# Tuning a helical minibinder against a Streptomyces Ig-like domain-containing protein

The binder covered a helical surface of an Ig-like domain-containing protein from Streptomyces. Acidic side chains lay at one end of this surface and a cluster of arginines at the other, with nonpolar patches between them.

Target sequence: MHDPASPSSSSEPADGVSPQAPADVVEEVMAWYSRAILAERRAPHSDPERLEHLLARRQECVRDRARLEEADAEETARITASYAARLKELEATGP

Starting 64-residue minibinder: MALDRRELEGLEFALEELREILEDIERRRRSGELSLEELFRYIRGLYNVLYNFIEFIIIRRARR

The two are predicted to dock like this:
Amino acid sequence: MHDPASPSSSSEPADGVSPQAPADVVEEVMAWYSRAILAERRAPHSDPERLEHLLARRQECVRDRARLEEADAEETARITASYAARLKELEATGP
Amino acid sequence: MALDRRELEGLEFALEELREILEDIERRRRSGELSLEELFRYIRGLYNVLYNFIEFIIIRRARR
């Protein structure tokens, strides 16, 4: 029988991200893609399809960061939550 | 005022993207494979890299 209860009842962040302003979360995801793009370009056998995918994802970050300049509180919260979840996924994978 | 860590990372990305585009242009020019349509796409790419970096700096500095 495994322990079904989480050993931590406090809401500690599961990753190393320090949530701040909404733009900071988007910028962290954008930075991840920037590093992945640089790594892909420097690889001995870069995958053009992967590179194009990464560039498109980074461009989405650029647009979403700009959207935050005009977003209301609900849209800001939605974008922030989406990017926080994406950052967790990306940090678990690595570039 | 000096660039912070995120700004330096963005600059590194911008510089590498500019270099890649310029190298592609030169490679195609030398091989005779550069069409006018391709050149326009490259120039737009250079503009986008510069614009995105400037916008990044402006937005980031406005938050401070």
């Amino acid at each position: 029988m495994h322990d079904p209860a989480s050993p931590s009842s406090s809401s500690e962040p599961a990753d190393g991200v320090s949530p701040q302003a909404p733009a900071d979360v988007v910028e962290e995801v954008m930075a991840w893609y920037s590093r992945a793009i640089l790594a892909e370009r420097r690889a001995p056998h870069s995958d053009p399809e992967r590179l194009e995918h990464l560039l498109a994802r980074r461009q989405e970050c650029v647009r979403d960061r700009a959207r935050l300049e005009e977003a209301d509180a609900e849209e800001t919260a939605r974008i922030t939550a989406s990017y926080a979840a994406r950052l967790k996924e990306l940090e678990a994978t690595g570039p | 005022m000096a660039l912070d860590r995120r700004e330096l990372e963005g600059l590194e990305f911008a510089l590498e993207e500019l270099r890649e585009i310029l190298e592609d242009i030169e490679r195609r020019r030398r091989s005779g494979e550069l069409s006018l349509e391709e050149l326009f796409r490259y120039i737009r790419g250079l503009y986008n890299v510069l614009y995105n970096f400037i916008e990044f700096i402006i937005i980031r500095r406005a938050r401070r």

All structures and outcomes here were computed from models of the interface, and none was measured. Each mutant was made from, and compared with, the best binder so far, called the parent.

## Charged contacts along the helices

The first mutant combined Glu17Pro and Glu20Asp, replacing two first-helix glutamates that formed salt bridges with target Arg41. With both in place, the binder was predicted to fall far short of the parent. No reliable bound arrangement emerged. Proline may have disrupted the helix, although the two effects could not be separated.

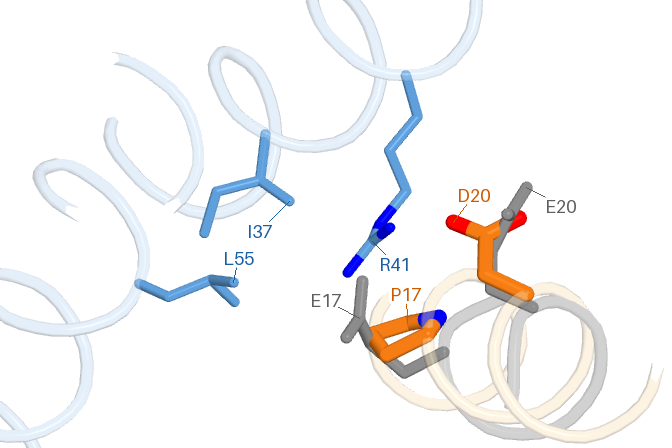
Glu17Pro and Glu20Asp overlaid on the parent's pose near target Ile37, Arg41 and Leu55, with old side chains gray, new ones orange and target residues blue. Here and below, any dashes link polar atoms that lie close in one sampled model; the text follows the consensus of the predictions, so the two can differ.

Phe13Arg and Arg60Glu replaced a ring lying against target Ser34, Ile37 and Arg58, and an arginine paired with target Glu27. So mutated, the binder was expected to bind far less strongly. Its placement became uncertain, plausibly because both new side chains faced like charges.

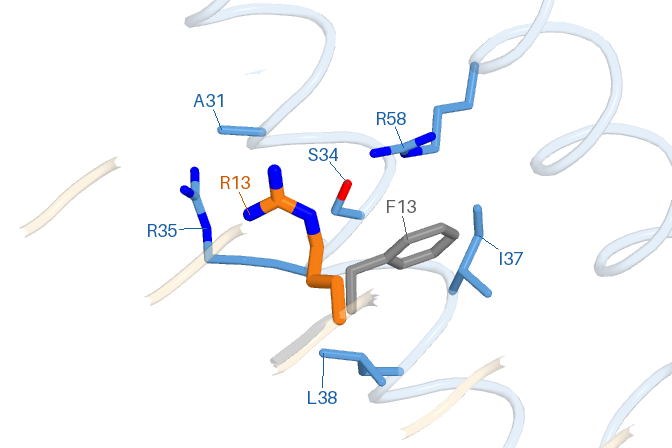
Phe13Arg on the parent's pose, near target Ser34, Ile37 and Arg58.

Glu20Ala removed one of the salt bridges to target Arg41. Introducing it gave much tighter predicted binding, and this mutant became the parent. Alanine still touched that arginine, but the binder shifted: its Glu17 gained a bridge to target Arg58 and its Arg6 one to target Glu27, while its Glu12 left target Leu38 and Arg42. A small, neutral residue probably allowed a better overall fit, worth more than the bridge it cost.

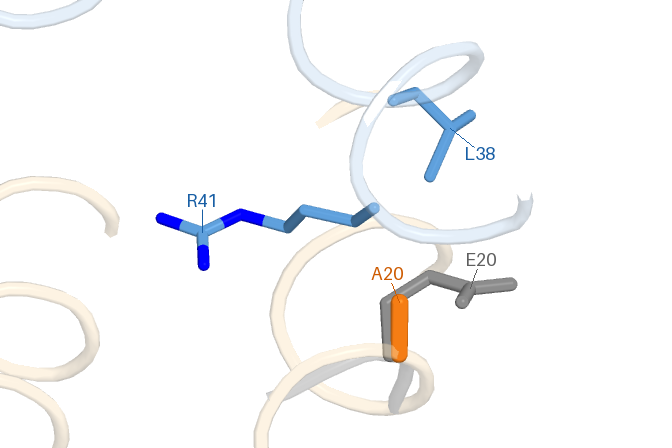
Glu20Ala near target Leu38 and Arg41, with the old binder overlaid on the new pose.

Arg6Met replaced an arginine that now bridged target Asp24 and Glu27. For modelled binding, it was highly detrimental. Methionine touched target Glu27 but could not pair with its charge, and the binder shifted, breaking the link from its Glu17 to target Arg58. The positive charge seemed to anchor this end.

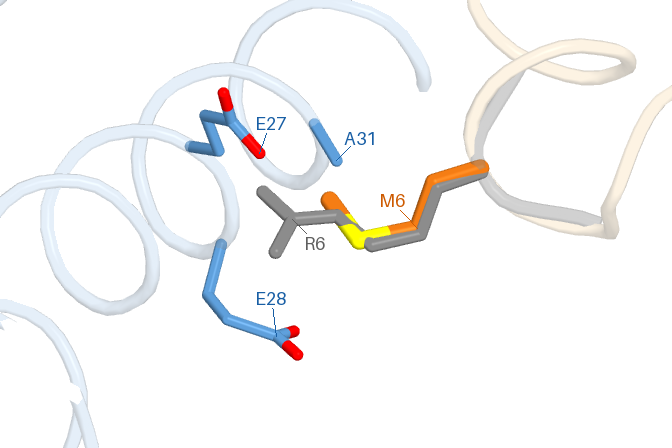
Arg6Met near target Glu27, Glu28 and Ala31, with the old binder overlaid on the new pose.

## The middle of the interface

Phe13Leu came with Asn48Tyr; the phenylalanine rested against target Arg35, and the asparagine grazed target Gln59. With the pair in place, the binder outperformed the parent in the prediction, and both were kept. Leucine had no consistent partner in this model, and tyrosine only brushed target Gln59. The contacts did not explain the gain, and neither mutation could be credited alone.

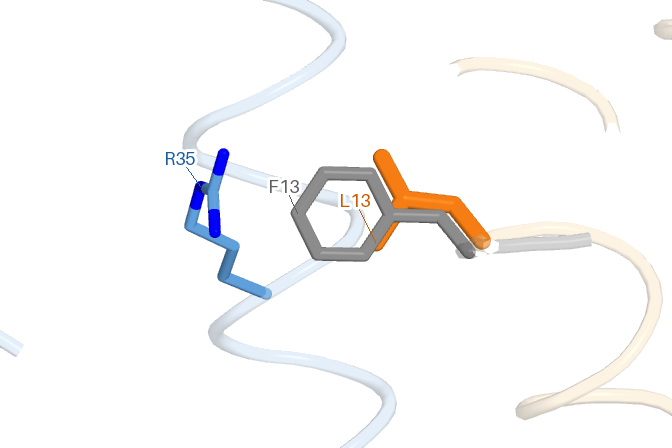
Phe13Leu beside target Arg35.

Glu17Pro, now on its own, removed the glutamate bridging target Arg41 and Arg58. This binder was expected to bind far less strongly. It found no dependable placement, probably because proline lacks both the charge and the backbone hydrogen-bond donor that a helix uses.

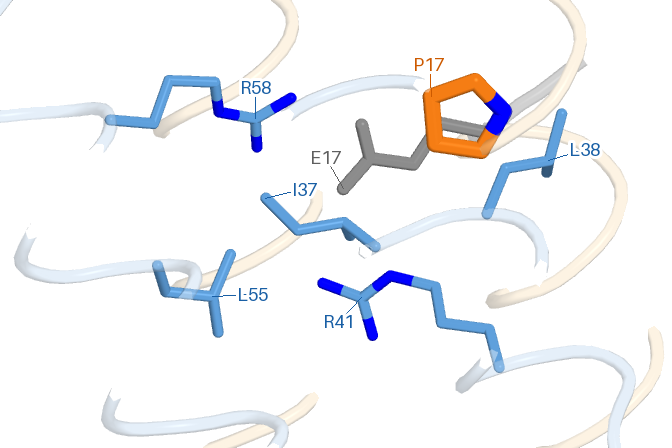
Glu17Pro on the parent's pose, near target Arg41 and Arg58.

Phe56Leu shrank a second-helix side chain that lay against target Glu27 and Arg65. Introducing it tightened computed binding, and it was carried forward. Leucine kept only the contact with target Glu27, while binder Arg6 gained a hydrogen bond to the backbone of target Asp24. Less bulk may have let the neighboring residues settle better.

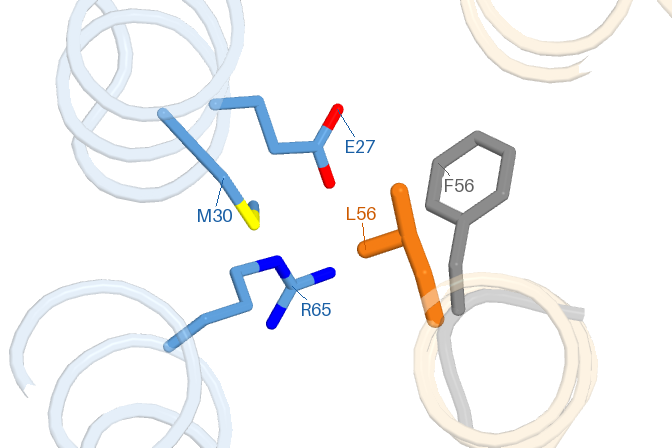
Phe56Leu among target Glu27, Met30 and Arg65.

## The tail and the rim

Arg64Glu reversed the charge of the binder's terminal residue, which had no stable contact with the target. As far as predicted binding went, it was detrimental. Glutamate found no partner either, so direct contacts gave no explanation, though longer-range repulsion from the target's acidic patch was possible.

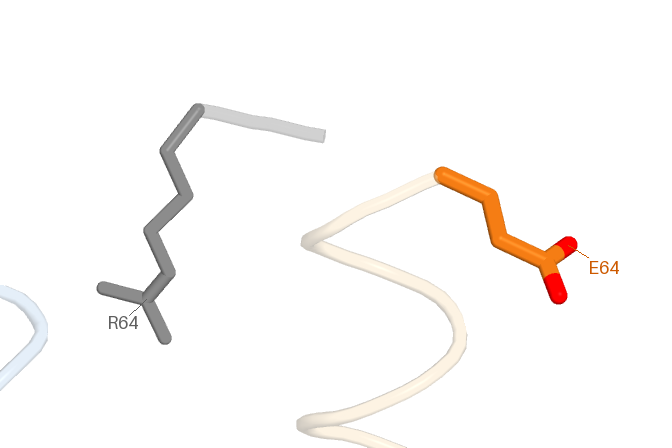
Arg64Glu, with the old binder overlaid on the new pose and no target residue close enough to draw.

Arg60Asn removed a salt bridge to target Glu27. With it in place, the modelled binder underperformed the parent. Asparagine made no lasting contact, and binder Leu56 also lost touch with target Glu27. Arginine's reach and charge probably both mattered.

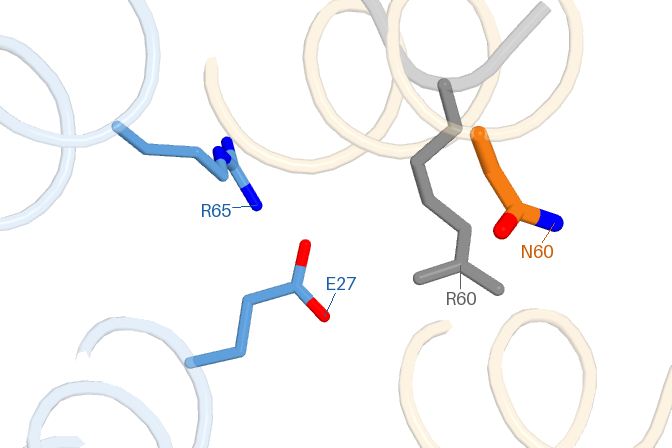
Arg60Asn near target Glu27 and Arg65.

Ala20Glu restored the original glutamate where alanine touched target Arg41. The reverted binder was predicted to bind less strongly. Glutamate formed a bridge to target Arg42, but binder Ile59 lost contact with target Ala66 and Glu69. Again, a salt bridge from this position seemed to come at the expense of fit elsewhere.

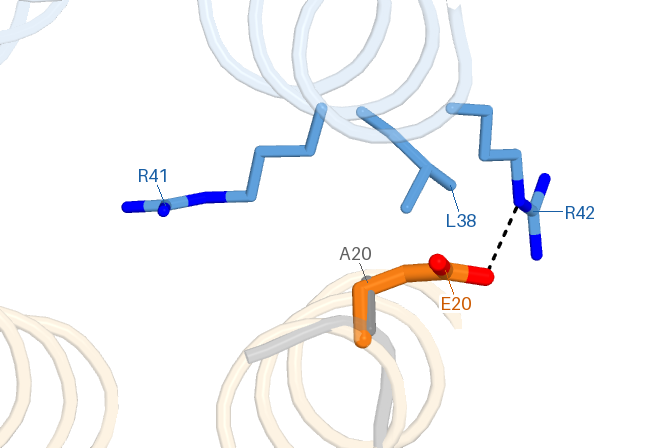
Ala20Glu beside target Leu38, Arg41 and Arg42.

Tyr47Leu changed a second-helix residue with no persistent partner on the target. What followed was much looser predicted binding. Leucine did not engage the target either, and small changes elsewhere hardly explained the loss. Tyrosine may have supported the binder's own fold.

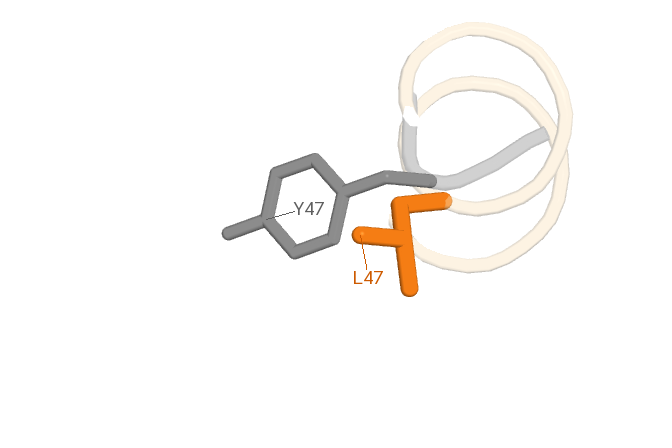
Tyr47Leu, with no target residue close enough to draw.

## The target's arginine cluster and Val62 patch

Glu16Tyr and Glu17Met replaced two acids, the first contacting target Leu38 and Arg42, the second target Arg41 and Arg58. For computed binding, the pair was severely detrimental. The complex could not be modelled with confidence, suggesting that uncharged bulk was no substitute for salt bridges here.

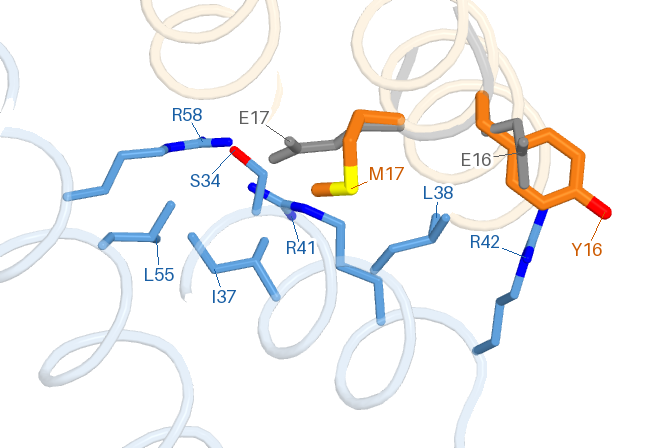
Glu16Tyr and Glu17Met on the parent's pose, near target Leu38, Arg41, Arg42 and Arg58.

Glu55Phe replaced a glutamate that only skimmed target Val62. With it in place, the binder roughly matched the parent in predicted binding, and the parent was retained. The ring lay across target Val62, Arg65 and Ala66, but binder Ile59 left target Ala66 and binder Arg6 lost its hydrogen bond to target Asp24. Gains and losses may have cancelled.

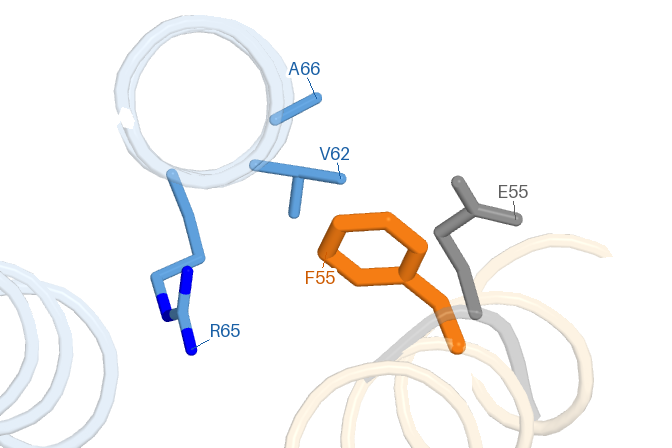
Glu55Phe beside target Val62, Arg65 and Ala66.

Leu13Gln and Tyr48Asp altered residues that, in this parent, leaned on target Arg35 and Gln59 respectively. So changed, the binder was expected to bind much less strongly. No trustworthy pose remained. Losing nonpolar surface was a plausible cause, but either mutation could have been responsible.

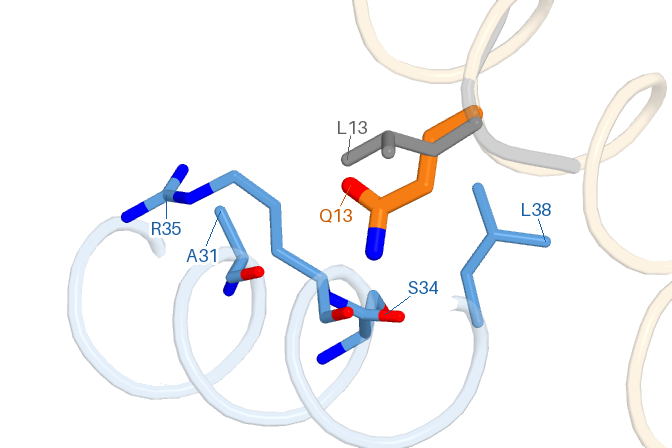
Leu13Gln on the parent's pose, near target Ala31, Ser34, Arg35 and Leu38.

Glu17Gln swapped the acid bridging target Arg41 and Arg58 for an amide. Introducing it loosened predicted binding greatly, leaving the binder's position unresolved. Because glutamine keeps nearly the same shape and suits a helix, the result pointed to the charge itself.

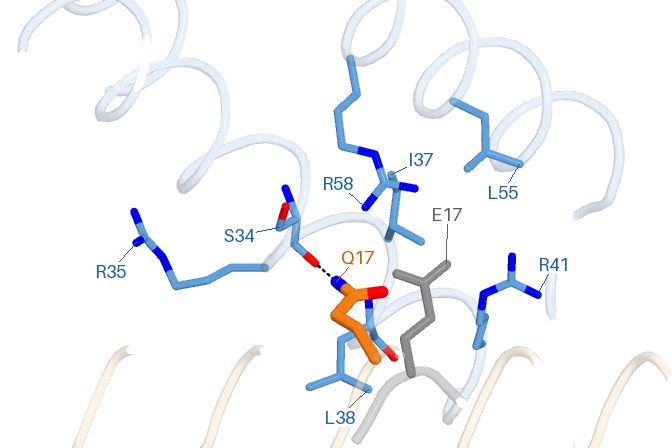
Glu17Gln near target Ile37, Arg41, Leu55 and Arg58.

Asn52Glu replaced an amide that hydrogen-bonded to target Gln59 and sat against target Val62. For modelled binding, it was strongly detrimental. Glutamate kept the valine contact and gained a bridge to target Arg65, but lost the hydrogen bond. The short, neutral side chain apparently suited this spot better than a new charge pair.

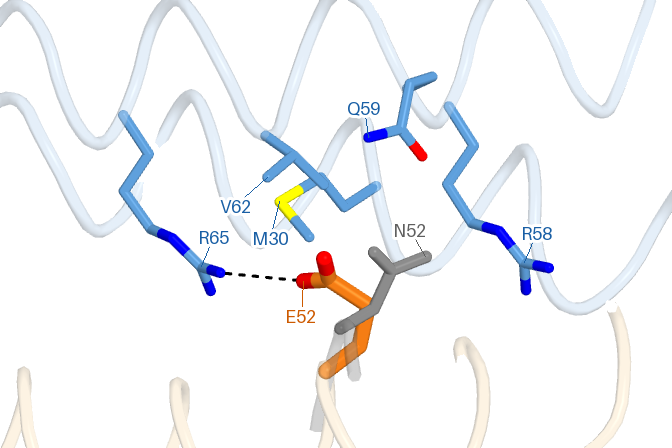
Asn52Glu near target Gln59, Val62 and Arg65.

Glu17Asp shortened the acid between target Arg41 and Arg58 by one carbon. With it in place, the binder was predicted to underperform the parent by a wide margin. No convincing pose was found, so charge alone seemed insufficient: aspartate has less reach and is less favorable in a helix.

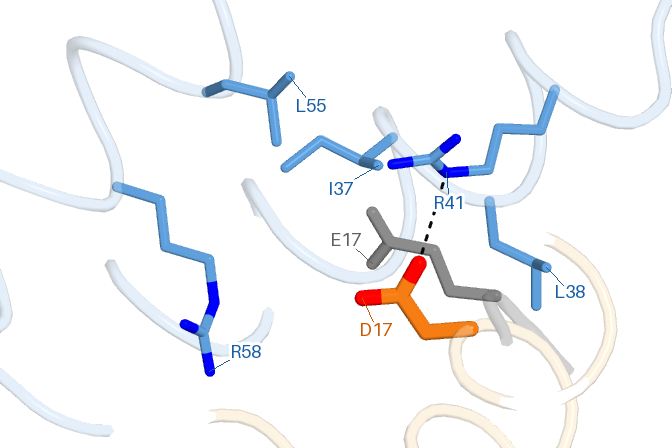
Glu17Asp near target Leu38, Arg41 and Arg58.

## What the target surface favored

The best design carried Phe13Leu, Glu20Ala, Asn48Tyr and Phe56Leu. Its interface was confidently modelled, and its predicted binding was far better than that of the starting design.

Best sequence: MALDRRELEGLELALEELRAILEDIERRRRSGELSLEELFRYIRGLYYVLYNFIELIIIRRARR

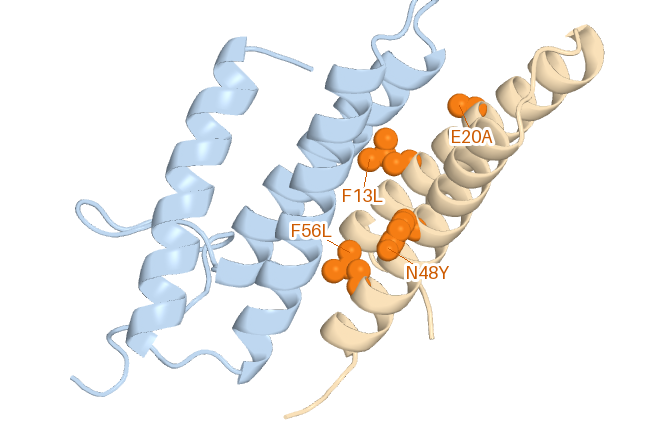
The whole complex, with the target pale blue, the binder pale orange and the mutated side chains as orange spheres.

At the target's basic end, the predictions favored glutamate at binder position 17, reaching target Arg41 and Arg58; glutamine, aspartate and proline were all poor replacements. Binder Glu16 paired with target Arg42, though it was never varied alone, and position 20 did better with alanine than with glutamate. At the acidic end, they favored arginines at binder positions 6 and 60, both pairing with target Glu27.

Between those ends, the models preferred binder Asn52 for its fit against target Gln59, and leucine over phenylalanine at position 56. Binder Leu13 and Tyr48 were favored as a pair, while binder Ile59, never mutated, covered target Ala66 and Glu69. The predictions argued against removing the anchoring charges, adding acids at binder positions 20, 52 or 64, and assuming that a residue without target contacts, such as binder Tyr47, was free to change.